How can one binder satisfy both the greasy side chains of a protein's helices and the charges and exposed backbone of its neighbouring loops? This site on a DUF3828 domain-containing protein from Hymenobacter poses that problem for a nanobody.

Target: MKAKILRFLLLIGCLSTSPYYGVQAQNTSTDRQAIAMLKEFYVAYITASSEPPTTDALKKLAALPKKYCTAGLLRKINAQYQQGHLDADPFTQSQDVDLSWRNTLVVRRDVRGANFYSVTLGDDISRFKVVIQLTVLKQSNSFRISSIRSFKYKNF

Starting nanobody: QVQLQQSGGGLVQAGGSLRLSCAASGRTSSIKTTGWFRQAPGKEREFVGGIIGSGGSTTYADSVRGRFTISRDDAKATVYLQMNSLKPEDTAVYYCATSNFSNWAGIALGLAIWGQGTQVTVSS

Co-folded model of the target and the binder:
Amino acid sequence: MKAKILRFLLLIGCLSTSPYYGVQAQNTSTDRQAIAMLKEFYVAYITASSEPPTTDALKKLAALPKKYCTAGLLRKINAQYQQGHLDADPFTQSQDVDLSWRNTLVVRRDVRGANFYSVTLGDDISRFKVVIQLTVLKQSNSFRISSIRSFKYKNF
Amino acid sequence: QVQLQQSGGGLVQAGGSLRLSCAASGRTSSIKTTGWFRQAPGKEREFVGGIIGSGGSTTYADSVRGRFTISRDDAKATVYLQMNSLKPEDTAVYYCATSNFSNWAGIALGLAIWGQGTQVTVSS
């Protein structure tokens, strides 16, 4: 949180409905919105990628990264695939999908910085667990995944 | 990387049969999924069927189920689409696509290698 971004009250600008110059509340709200976006994306993505392939199912799956990711991220993912550097789904870091990941999905702010988040799929009980590290870009009240880094869990 | 060469298309009368081939070369051991798609003039590309995994599990669109069969020859790195009881509605350019993923997300996301396409024309 950048405490030095305390907004000074303008002559007219601070409406009585603004309960405080909520730098802390705005930062908390921004994290809540990013986490909500990531949960929404992963639930939808896991669900869609588990469906039998039909024309409509594949189109629905294809639309999800376009809605939730920056174009730059998608171009980078495609380039990595064309270079032969991707043998697993970059969003789940797995070749398979398991609907039960929706039940154990954990999304948290990452300690590395304000734009960093982690998504955990699976758990120790399921004998599959992966931590996916992401950045989120906020732009005009739009929240989009902007990068995907490494994961911390390995299969057996 | 992988390259795909398609063959086997052409003109056939309704009720006839064709077999399409999708032959892979290059890093063929990385291929986990092969899908068949078709696009008729003025229409969106549609899924026809596919084969996934080492066990060769197949799936088909409802419009072709029972008429089309997908098989795989691992020694030739080739996937076949056997099309029987062809109808004029099956007229389209047919494409194969491969992905390194063991699910359909790769092809859906455009993380795939596509064949050049082959025309199938079914006359009445």

All structures and effects on binding here are computed, not measured. Numbering runs sequentially along each chain, without an antibody scheme. Each round edits the template, the best nanobody so far, mostly in its CDR3 loop.

## Round 1

What follows from Phe101 to Tyr, Gly110 to Trp and Ala112 to Asp? Binding is predicted to weaken greatly. Trp110 gains packing against target Ile77, Asn78 and Tyr81, but binder positions 100 and 101 both lose contact with target Asp87. No single edit can be blamed.

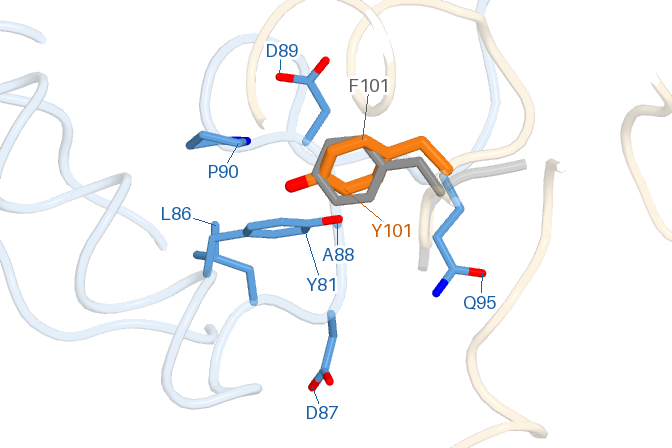
Phe101 to Tyr (old side chain gray, new orange), with target residues including Asp87, Ala88 and Pro90 in blue. These views use one predicted model apiece and draw its polar contacts as dashes; the text follows the consensus of the predictions, so the two can differ.

## Round 2

How do Thr98 to Ala, Trp104 to Tyr and Gly110 to Ile fare? They are predicted to weaken binding sharply. Tyr104 still meets target Pro53, while binder Asn100 shifts a hydrogen bond from target Asp87 to the Leu86 backbone. These small changes hardly explain the loss.

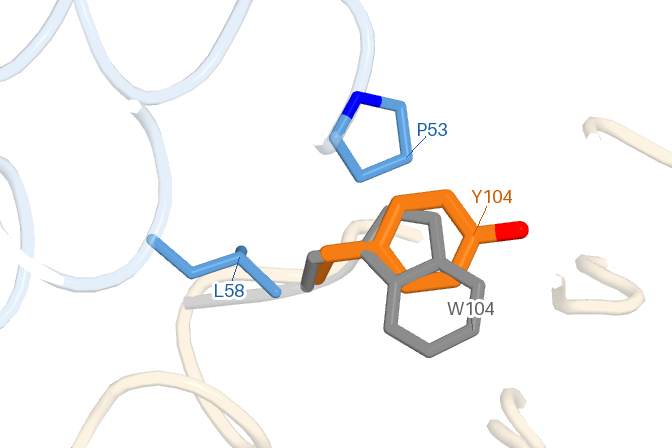
Trp104 to Tyr beside target Pro53 and Leu58.

## Round 3

What about Ser99 to Asn with Asn100 to Val? Much weaker binding is predicted. Val100 rests against target Tyr81 and Asp87 but makes none of asparagine's hydrogen bonds, and the binder's framework Phe47 loses several contacts. Both losses may contribute.

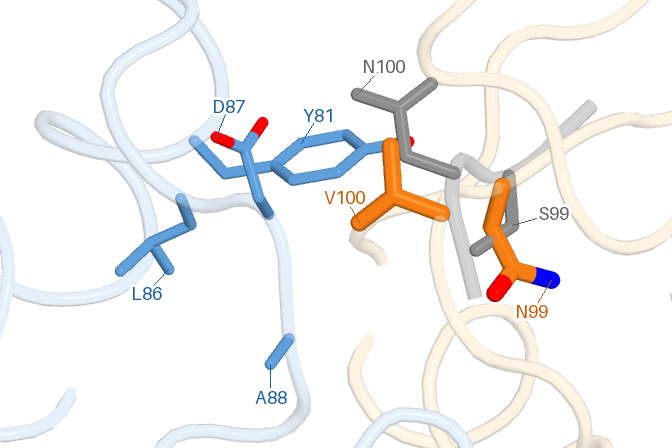
Asn100 to Val and Ser99 to Asn near target Tyr81 and Asp87.

## Round 4

What do Thr98 to Trp and Phe101 to Gln do? The pair is predicted to weaken binding greatly. Trp98 only grazes target Tyr81. Gln101 hydrogen-bonds to the target's Asp89 backbone but gives up packing on Asp87 and Pro90, perhaps a poor exchange for a broad ring.

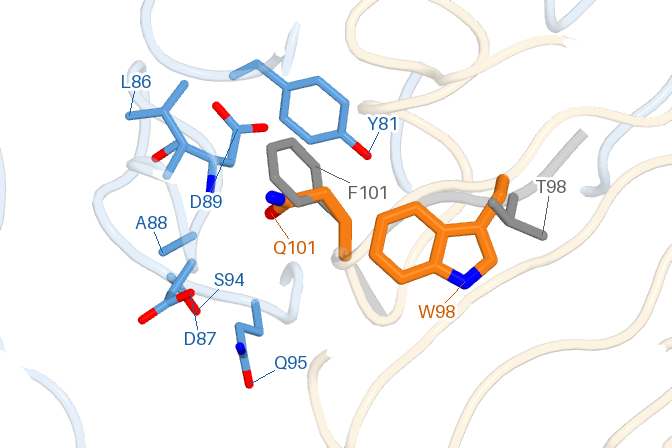
Phe101 to Gln and Thr98 to Trp with target Tyr81, Ala88 and Asp89.

## Round 5

Where do Asn100 to Pro, Ser102 to Gly and Ala112 to Leu lead? Predicted binding weakens severely. Position 100 loses its hydrogen bonds. Gly102 keeps its backbone bond to target Gln95 but has no side chain to pack there, and may loosen the loop.

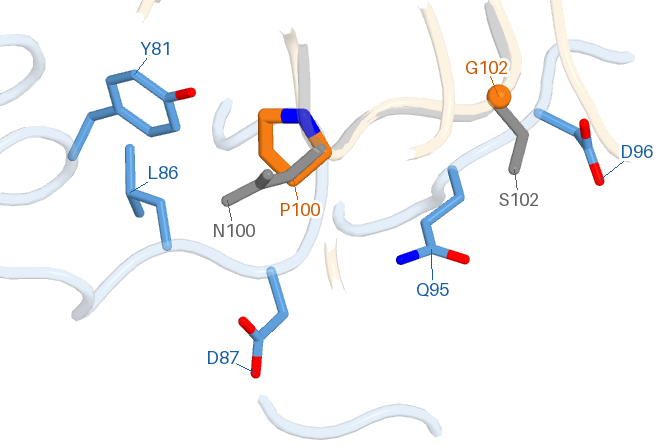
Asn100 to Pro and Ser102 to Gly near target Tyr81 and Gln95.

## Round 6

What happens with Ile52 to Asn, in CDR2, and Ser102 to Asn? They are predicted to strengthen binding, and both enter the template. Position 52 makes no lasting target contact before or after. Binder Asn102 and Asn103 each add a backbone-mediated hydrogen bond to target Gln95, plausibly securing loop against loop.

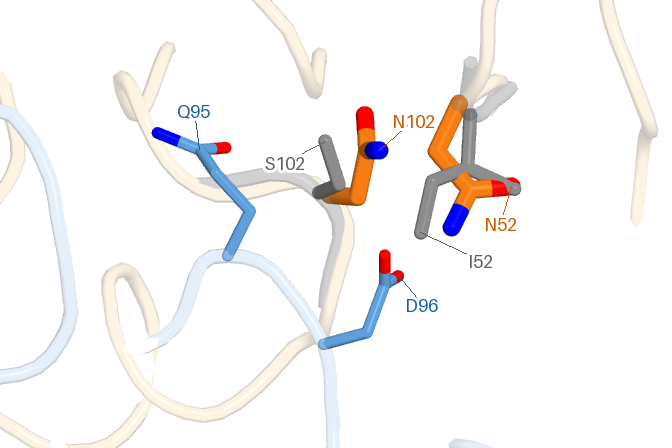
Ser102 to Asn and Ile52 to Asn, with target Gln95 and Asp96.

## Round 7

How about Ser99 to Met with Ala105 to Ser? Binding is predicted to weaken. The new hydroxyl at 105 bonds to target Asp89, but binder Phe47 loses packing and binder Asn100 loses its bond to target Tyr81, which may outweigh the gain.

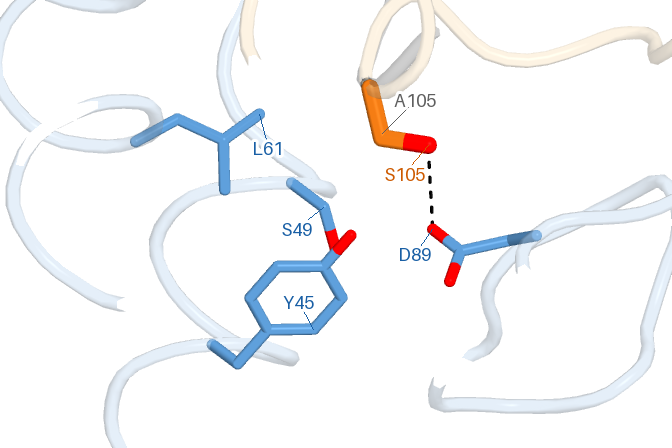
Ala105 to Ser among target Tyr45, Ser49, Leu61 and Asp89.

## Round 8

What comes of Asn100 to Asp and Ala112 to Gly? The prediction is far weaker binding. Asp100 loses the hydrogen bond to target Asp87, and the two negative charges may repel. Position 112 also loses a backbone hydrogen bond with target Gln82.

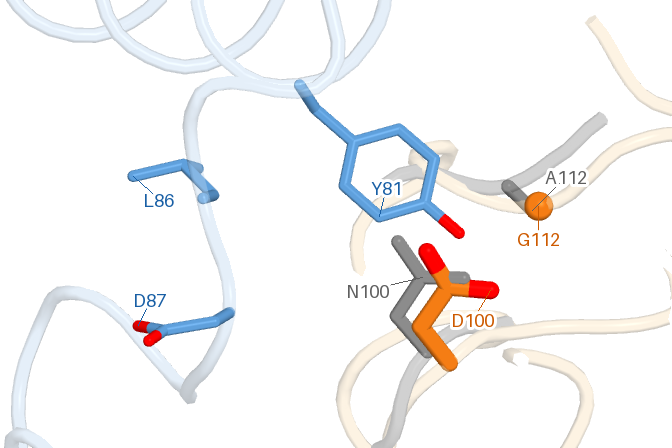
Asn100 to Asp and Ala112 to Gly near target Tyr81 and Asp87.

## Round 9

How does Asn100 to Pro fare alongside Leu109 to Ile? This pairing is predicted to strengthen binding and joins the template. Pro100 keeps packing on target Tyr81 and a backbone bond to Gln95. Ile109 leaves target Tyr45 but retains Pro65 and Phe91, while binder Asn102 gains contacts with target Asp96. Set against round 5, this suggests that proline's value depends on the surrounding sequence.

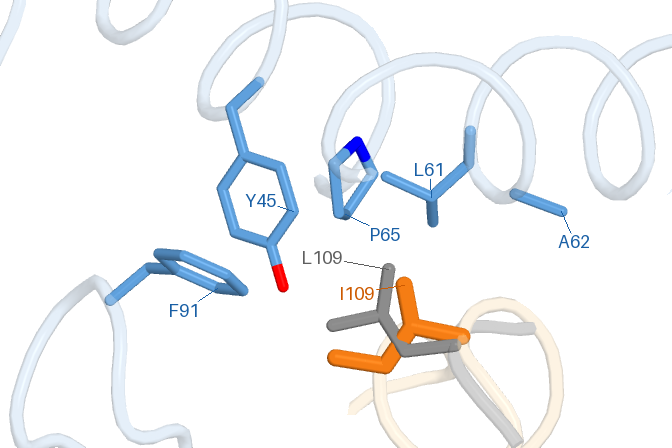
Leu109 to Ile among target Tyr45, Pro65 and Phe91.

## Round 10

What results from Phe101 to Val, Asn102 to Asp and Ile109 to Gly? Together they are predicted to weaken binding. Val101 no longer reaches target Pro90, and Asp102 lets go of target Asp96, possibly through repulsion. Gly109 abandons the hydrophobic patch at target Pro65 and Phe91.

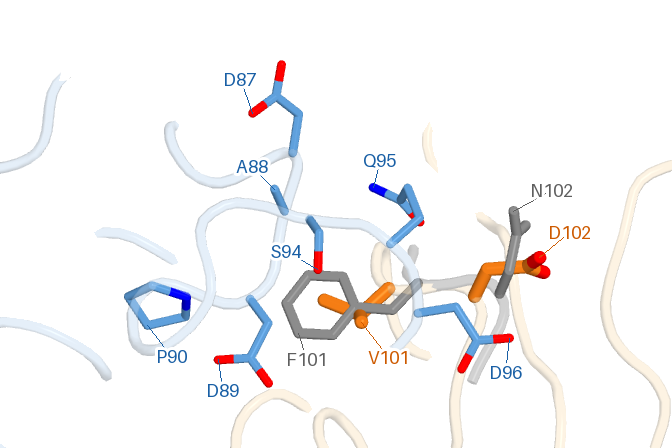
Phe101 to Val and Asn102 to Asp beside target Pro90, Gln95 and Asp96.

## Round 11

And Pro100 to Val with Asn103 to Trp? Predicted binding becomes much weaker. Trp103 packs broadly, including on target Ser49 and Val97, but loses backbone pairing with Gln95. Val100 also loses its bond to that residue, suggesting that added bulk cannot replace these links.

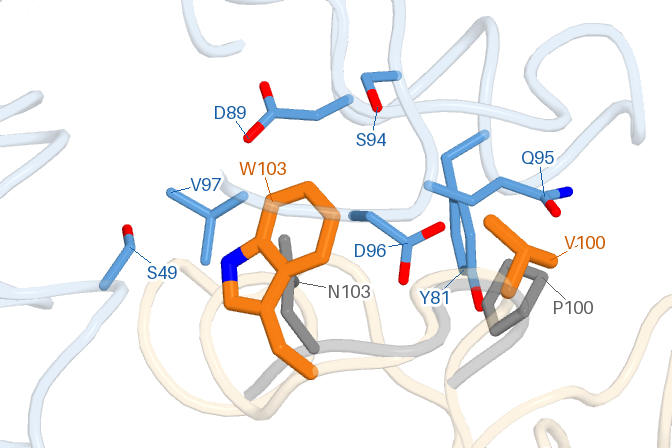
Asn103 to Trp and Pro100 to Val with target Tyr81, Gln95 and Val97.

## Round 12

What is the effect of Pro100 to Arg and Ala112 to Gly? They are predicted to weaken binding. Arg100 adds hydrogen bonds and a salt bridge to target Asp87, yet binder Phe101 and Ile113 lose packing on target Pro90 and Tyr81, respectively. Lost packing or greater loop flexibility may offset the polar gains.

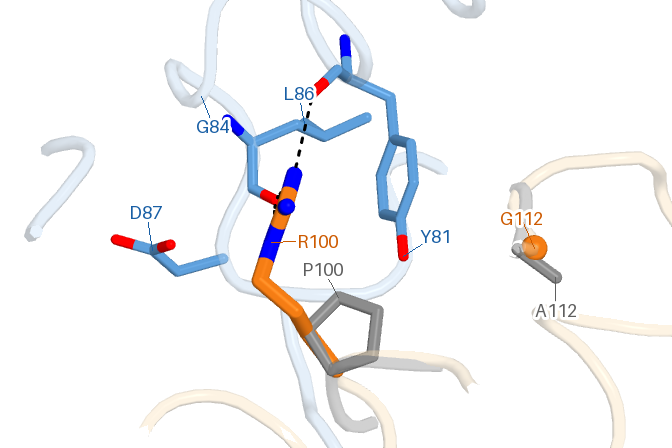
Pro100 to Arg and Ala112 to Gly near target Tyr81, Leu86 and Asp87.

## Round 13

How do Pro100 to Phe, Phe101 to Ile and Ala108 to Arg compare with the template? Binding is predicted to weaken markedly. Phe100 lacks the bond to target Gln95, and Ile101 misses target Pro90. Arg108 bonds to target Tyr45 but brings charge to a greasy surface, perhaps explaining why binder Ile109 loses its packing.

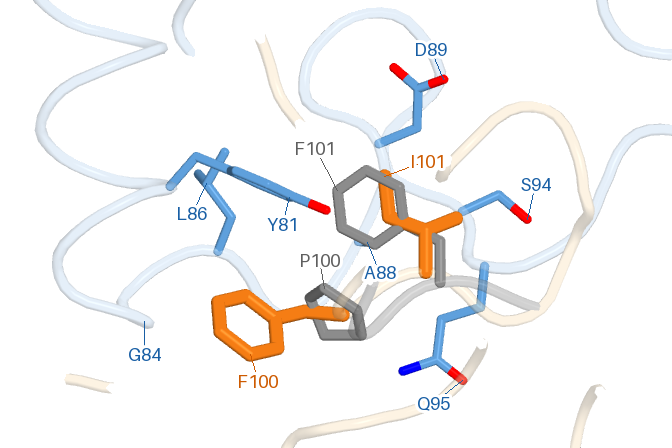
Phe101 to Ile and Pro100 to Phe beside target Tyr81, Ala88 and Gln95.

## Round 14

What do Ser99 to Gly, Asn102 to Arg and Asn103 to Thr bring? They are predicted to strengthen binding, and the template takes all three. Position 99 stays clear of the target. Arg102 forms a salt bridge with target Asp96, and Thr103 settles against target Asp96 and Val97. Both preserve backbone pairing with target Gln95, so the new side chains probably reinforce an existing fit.

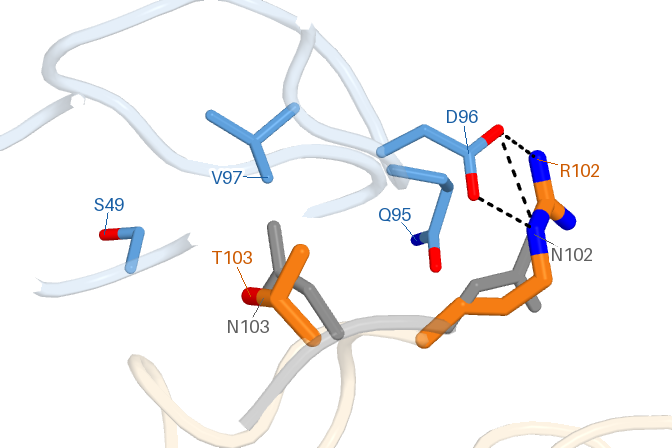
Asn102 to Arg and Asn103 to Thr with target Gln95, Asp96 and Val97.

## Round 15

What follows Phe101 to Pro with Arg102 to His? A large weakening of binding is predicted. Pro101 loses target Asp89, Pro90 and Gln95. His102, shorter than arginine and mostly neutral, loses both the salt bridge and the backbone pairing, suggesting that this stretch no longer sits as before.

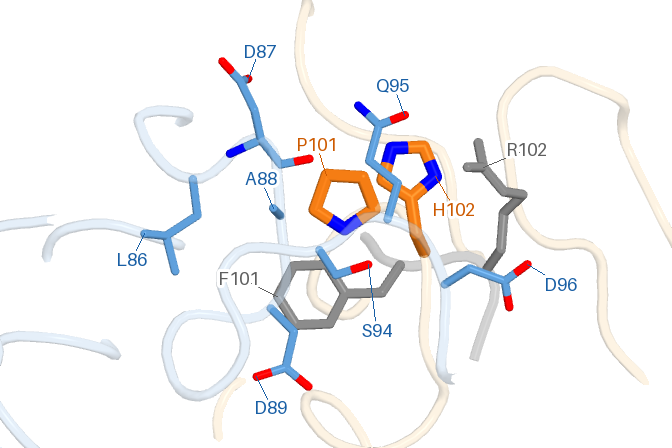
Phe101 to Pro and Arg102 to His near target Asp89, Gln95 and Asp96.

## The design and its target

The round 14 template is the overall best, predicted to bind far more strongly than the start. It carries Ile52 to Asn, Ser99 to Gly, Asn100 to Pro, Ser102 to Arg, Asn103 to Thr and Leu109 to Ile.

Final nanobody: QVQLQQSGGGLVQAGGSLRLSCAASGRTSSIKTTGWFRQAPGKEREFVGGINGSGGSTTYADSVRGRFTISRDDAKATVYLQMNSLKPEDTAVYYCATGPFRTWAGIAIGLAIWGQGTQVTVSS

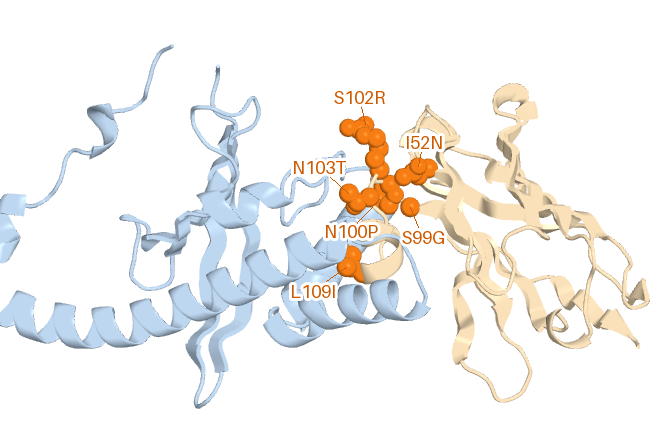
The final complex, with the target pale blue, the binder pale orange and side chains that differ from the start as orange spheres.

Because edits always come in groups, preferences at single positions are inferences. The predictions favor a binder whose backbone at 100, 102 and 103 bonds to target Gln95. Around those links, they favor Pro100 against target Tyr81, a phenyl ring at 101 reaching target Pro90, a positive side chain at 102 for target Asp96, and a compact one at 103.

Nearby, they favor a small nonpolar residue at binder 108 and an aliphatic one at 109 for target Pro65 and Phe91. Binder Phe37, Phe47 and Leu111 supply further hydrophobic packing, and binder Glu44 pairs with target Lys59, though these four go untested. The predictions disfavor designs that place acids beside target Asp87 or Asp96, replace binder Phe101, put bulk at 103 or 110, or gain contacts at the expense of backbone pairing.